The binder covers a surface of an ArsR family transcriptional regulator formed mainly by one helix and a neighbouring pair of strands. A largely nonpolar patch lies toward the start of that helix, and polar and basic side chains lie further along it.

Target sequence: MKLEIICTRAEADQKQLERCRETLNETSKNIEEISRIMAMAGNEVRLKILFLLSQEKELCPCDFADILEMSVPAISQHIRKMKDVGVITSRRAGQTLFYSLLDKSSDILGKAFSNINDNRKVA

Starting binder, a 65-residue minibinder: NKYAYYFDELDYYYNYYRRRYLRGEISFDTFFEIMVAAARELAEEYGIDDDDPEFDDELYEAYFQ

Predicted starting complex, target first:
Amino acid sequence: MKLEIICTRAEADQKQLERCRETLNETSKNIEEISRIMAMAGNEVRLKILFLLSQEKELCPCDFADILEMSVPAISQHIRKMKDVGVITSRRAGQTLFYSLLDKSSDILGKAFSNINDNRKVA
Amino acid sequence: NKYAYYFDELDYYYNYYRRRYLRGEISFDTFFEIMVAAARELAEEYGIDDDDPEFDDELYEAYFQ
């Protein structure tokens, strides 16, 4: 005997559905971009890196390896993903490589960084 | 599976360029930059989707066991 399911909403609001469809159509690229940026921050290793960059402005590759106690292949993978998505950028000064947040990443993730920083334990 | 081949090839690049770094032939920053470039090249070759959470799990398993 099949269970008969009757939708609680008797009839869809066609104007509301049409507005939602149009909104998503008009914003789909922005949603995709922000989704990719948020996905980068949704990993604990990457969130640590991003937070440190928000506090220190720039860091070198050796700083990450030292601070996080991680292998070069593992860190370079996380850096590669974040660079390709456009969350971080790099610059070279002489023989030294520096990584930093792009302005849009600071804007989008700023509340997360503030929440991390503001909830520090008091020693 | 493609993640296993990906990490095997990445380990090949790592071991090769790690030796060059230890010999003083390249700086650490150059070594790191090469590894980032290799990771990008291999991700494209194996069709790794950067949004794939399974990849992050496999990365963790490969390097944090």

The binder's second helix supplies most of the starting contacts, flanked by the first and third helices and a loop. All structures and outcomes here reflect a prediction model's view of the interface and are not laboratory measurements.

With Y6Q+L10N+F64L, the binder is predicted to bind the target far less tightly than the starting design. Binder Y6 and L10 originally lie against target Q77, with Y6 hydrogen bonding to it, while binder F64 touches target M70. The variant cannot be placed reliably on the target. Loss of aromatic and nonpolar surface is a plausible cause, but the trial does not separate the mutations.

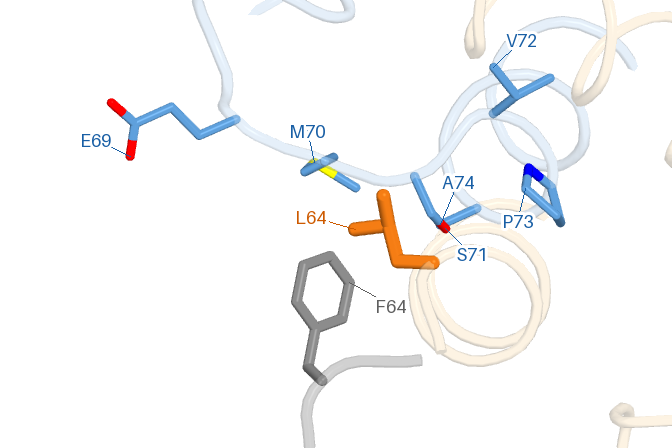
F64L is shown on the earlier design's pose near target M70, V72 and P73, with the old side chain gray, the new one orange and target residues blue. Dashes in these pictures mark polar contacts in a single prediction; a bond that most other predictions lack is treated as absent in the text.

For the F28W+R40P+Y63F variant, predicted binding deteriorates sharply. In the starting design, binder F28 rests on target P61, C62 and V72, binder R40 forms a salt bridge with target D84, and binder Y63 meets target P73 and A74. No dependable pose emerges for the variant. Proline may distort the second helix, although the other mutations could also contribute.

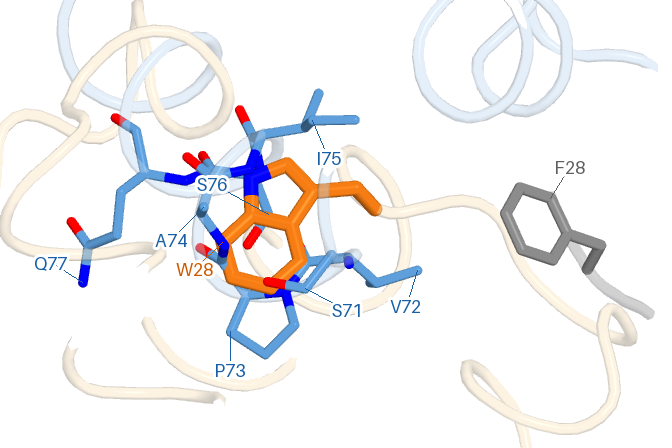
F28W is overlaid on the earlier design's pose, beside target V72, P73 and I75.

The predicted effect of F31W+V36M+R40S is to improve binding. Binder W31 keeps the contact with target V72, and binder M36 keeps those with target S76, I79 and R80, so the larger side chains may fill the same sites more fully. R40S gives up the salt bridge to target D84 but also removes a positive charge near target K83. The three mutations are carried forward together as the running best.

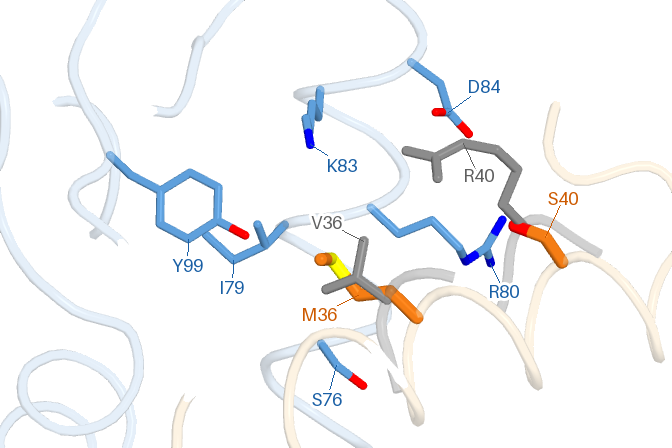
V36M and R40S are shown with target S76, I79, R80, K83 and D84.

For the F28Y+F32Y+S40F variant, the modelled interface binds far worse, and its geometry is uncertain. In the running best, binder F32 sits among target P61, I75, S76, I79 and Y99, with binder F28 on the same patch. Added hydroxyls may be hard to accommodate in these mostly nonpolar surroundings, and the bulky ring at binder position 40 is another possible cause.

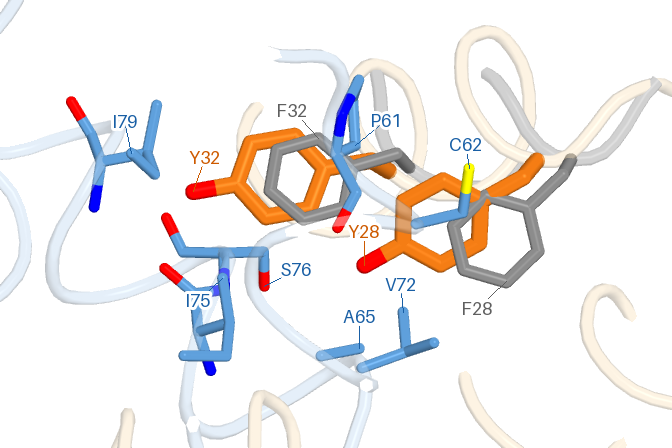
F32Y and F28Y are overlaid on the earlier design's pose, near target P61, C62, V72, I75 and I79.

A39Q is likely an improvement in predicted binding. Binder A39, on the second helix, touches only target R80. Glutamine reaches further, lying against target S76, Q77 and R80 and hydrogen bonding to S76 and the backbone of P73. Its amide appears well matched to this polar stretch of helix. A salt bridge also forms between binder D51 and target R36, and A39Q joins the running best.

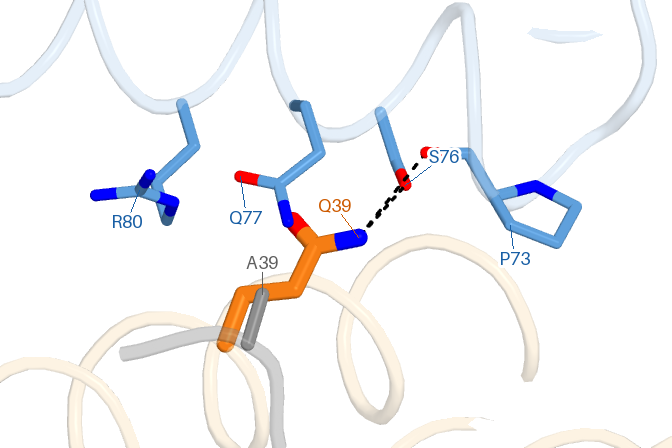
A39Q is shown with target P73, S76, Q77 and R80.

With Y14N+D29N+A43I+E45K, the binder is expected to bind more tightly. Binder N14 still touches target P73, and binder N29 hydrogen bonds to the target backbone at Q95 instead of L97. Binder I43 only grazes target R80, and binder position 45 stays out of contact. On the third helix, D57 gains a hydrogen bond to target N43, while binder Y60 and F64 reach target Q77 and P73, respectively. The hydrogen bond from binder Y6 to target Q77 is among the contacts lost. No single mutation can be credited, and all four enter the running best.

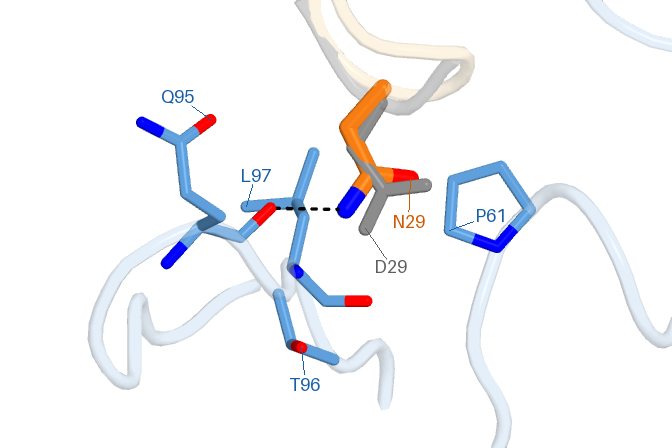
D29N is shown with target P61, Q95, T96 and L97.

For the Q39A variant, computed binding deteriorates greatly. In the running best, binder Q39 hydrogen bonds to target S76, R80 and the backbone of P73, whereas alanine scarcely reaches R80. This reversal agrees with the earlier gain from A39Q and supports a direct role for the glutamine, which is retained.

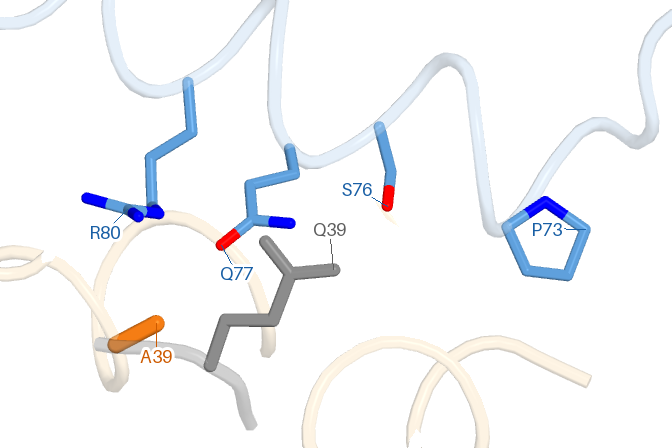
Q39A is shown beside target P73, S76, Q77 and R80.

Relative to the running best, M36D is predicted to reduce binding severely. Binder M36 lies across target S76, I79 and R80. Aspartate trades that packing for a salt bridge with R80, and binder Q39 loses its hydrogen bond to the same arginine. Since both valine and methionine pack here, the site seems to need nonpolar bulk more than a complementary charge.

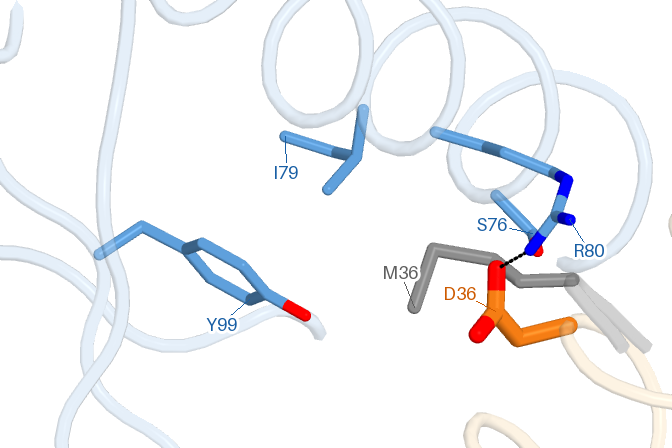
M36D is shown with target S76, I79, R80 and Y99.

For the Y60N variant, the modelled interface binds worse. The ring of binder Y60, on the third helix, covers target A74 and Q77, while asparagine only brushes target N43 and H78. The binder shifts, gaining some contacts but losing the hydrogen bonds from its Q39 to target R80 and from its D57 to target N43. The ring probably helps seat this helix.

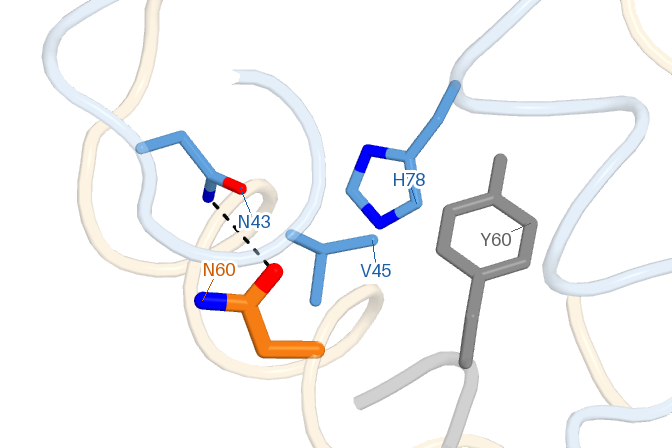
Y60N is shown near target N43, V45 and H78, with the old binder overlaid on the new pose.

N14F+N29Y+W31A is likely a setback for predicted binding. Binder F14 reaches target V72 as well as P73, and binder Y29 lies along target R92, T96 and L97. However, binder A31 and F28 are both out of contact with target V72, and binder E33 loses its salt bridge to target R92. The new aromatic contacts apparently do not make up for these losses.

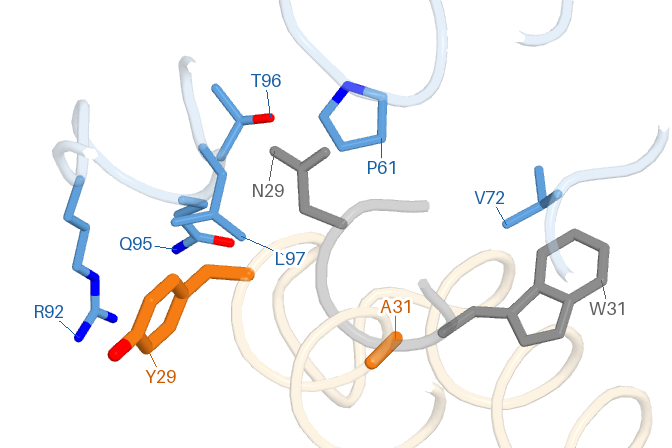
N29Y and W31A are shown with target V72, R92, Q95, T96 and L97.

With F32N, the binder is predicted to bind far less tightly. Asparagine keeps contact with target P61 and S76 but no longer reaches I75, I79 or Y99, and the binder moves on the target. A small polar side chain presumably leaves this hydrophobic site underfilled. Because the mutation is made alone, it points to binder F32 as an anchor.

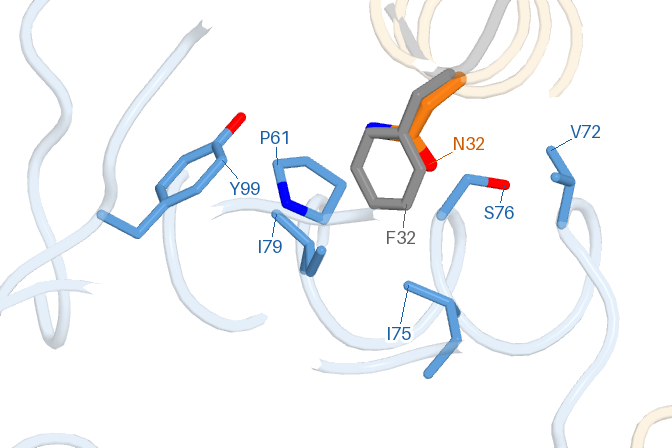
F32N is shown among target P61, I75, S76, I79 and Y99.

For the W31V variant, expected binding falls steeply. Binder W31 rests against target V72, which the shorter valine hardly reaches, and binder N29 loses its packing against target P61 and L97. Phenylalanine and tryptophan both make the V72 contact, while alanine and valine largely lose it, suggesting a need for a large side chain. The contacts do not establish why the earlier combination containing W31A costs less, although its F14 may partly compensate.

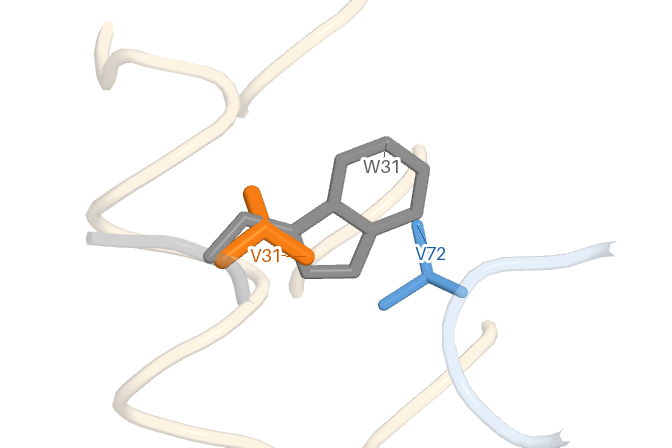
W31V is shown next to target V72.

The computed effect of N29H+M35V+D50P+F64S is a large reduction in binding. Binder H29 hydrogen bonds to target R92 and the backbone of Q95 and L97, and binder V35 still touches target V72 and P73. Against this, D50P removes the binder loop's salt bridge to target R80, F64S removes a contact with target P73, and the pose changes. These losses may outweigh the histidine's new bonds, but the individual effects are unresolved.

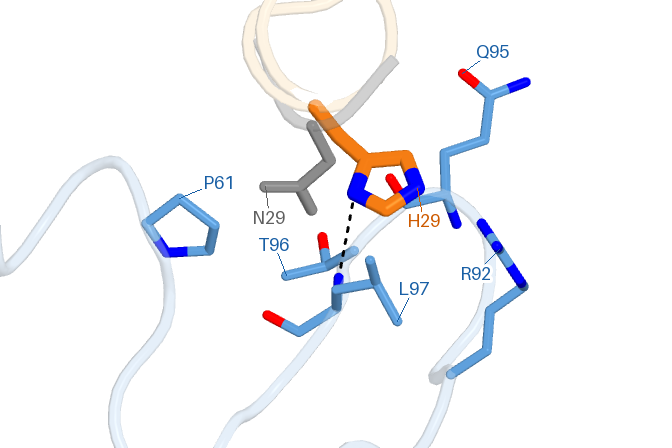
N29H is shown with target P61, R92, Q95, T96 and L97.

For the I43R variant, the modelled interface binds worse. Binder I43 makes only marginal contact with target R80. Arginine places a positive charge beside that residue, and the salt bridge between binder D50 and target R80 disappears. Repulsion is a likely explanation, illustrating how a position with little direct contact can still disturb a neighbouring interaction.

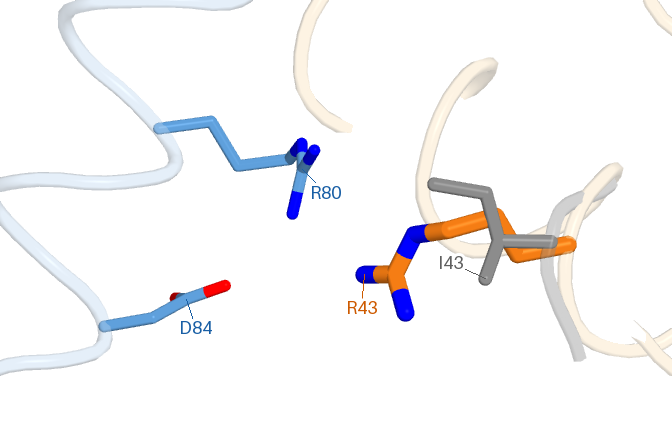
I43R is shown with target R80 and D84.

F32M+E33R+Y60K is likely a major setback for predicted binding. Binder M32 retains target P61, I75 and S76 but misses I79 and Y99. E33R removes the salt bridge to target R92, Y60K gives up the packing on target A74 and Q77, and the binder shifts. The result is consistent with the single mutations at binder positions 32 and 60, so the cost of the charge reversal itself is unknown.

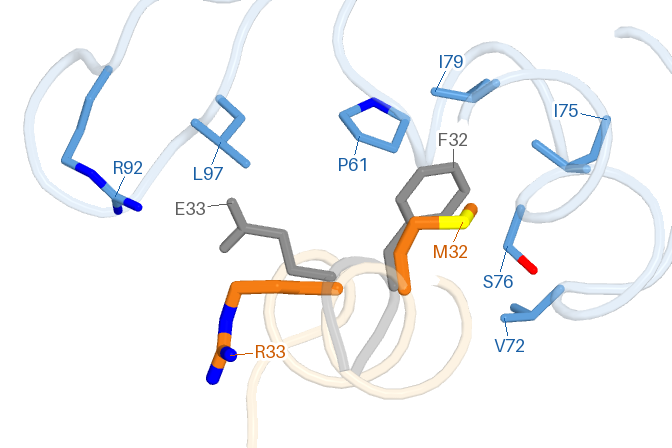
F32M and E33R are shown with target P61, I75, I79, R92 and L97.

With N29A, the binder is predicted to bind about as tightly as the running best. Alanine keeps the contact with target L97 but loses P61 and the hydrogen bond to the backbone of Q95. Nearby, binder S27 meets target Q95 and binder T30 hydrogen bonds to target R92, perhaps compensating. The asparagine appears dispensable, although it stays in the running best.

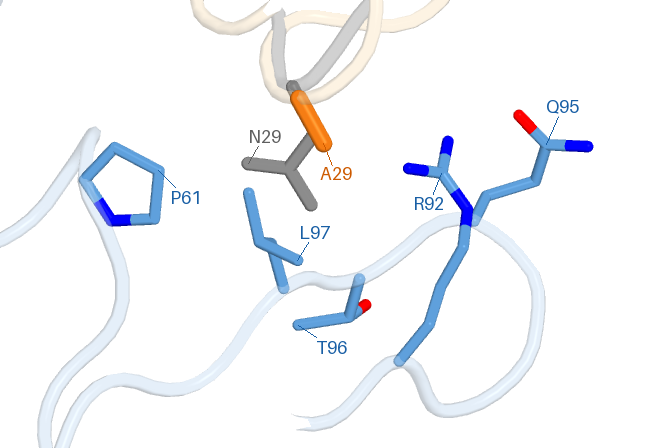
N29A is shown with target P61, R92, Q95 and L97.

For the F28Y+E33R+I43L+D57T variant, predicted binding deteriorates greatly. Binder Y28 and L43 make much the same contacts as the residues they replace. Binder R33, however, turns a salt bridge with target R92 into a pairing of like charges, and D57T removes both the hydrogen bond to target N43 and the contact with target H78. These two mutations are plausible causes, though neither is isolated. New salt bridges from binder D56 to target R46 and K81 do not rescue the variant.

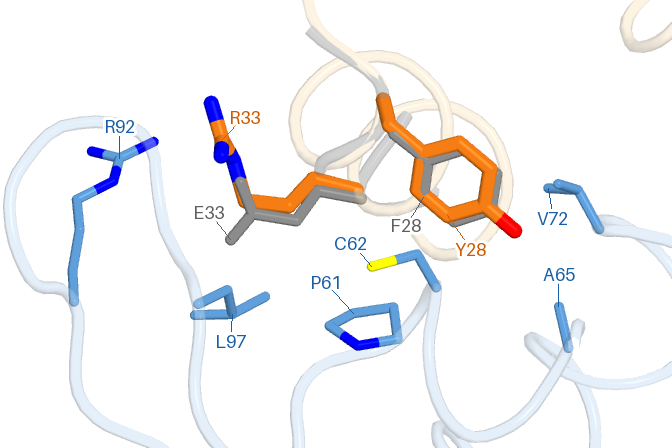
F28Y and E33R are shown with target P61, C62, V72, R92 and L97.

The best design overall carries Y14N+D29N+F31W+V36M+A39Q+R40S+A43I+E45K. It is predicted to bind far better than the starting design, and its interface is modelled with confidence.

Final binder sequence: NKYAYYFDELDYYNNYYRRRYLRGEISFNTWFEIMMAAQSELIEKYGIDDDDPEFDDELYEAYFQ

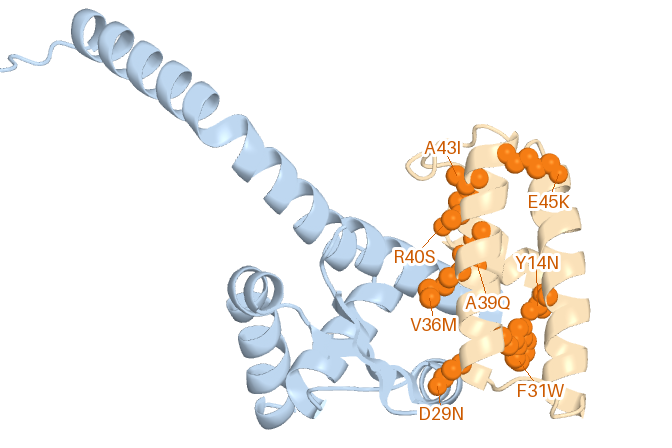
The whole final complex is shown with the target pale blue, the binder pale orange and the side chains that differ from the start as orange spheres.

Against this target, the predictions favor a binder whose second helix combines large nonpolar side chains with a well-placed amide. Single mutations give the clearest support to phenylalanine at binder position 32, among target P61, I75, I79 and Y99, and to a large aromatic at position 31, against target V72. They likewise support a nonpolar residue such as methionine at position 36, over target I79, and glutamine at position 39, bonding to target S76, R80 and the backbone of P73. On the third helix, tyrosine at position 60 adds packing against target A74 and Q77.

With less direct evidence, the predictions favor keeping binder F28 and F64 on the nonpolar patch, and the acidic binder residues E33, D50 and D57 opposite target R92, R80 and N43, respectively. Binder position 29 is more permissive, accepting alanine as readily as asparagine. The changes to avoid are shrinking the aromatic anchors, replacing nonpolar packing with short polar or charged side chains even when a salt bridge results, and placing positive charge beside target R80 or, probably, R92.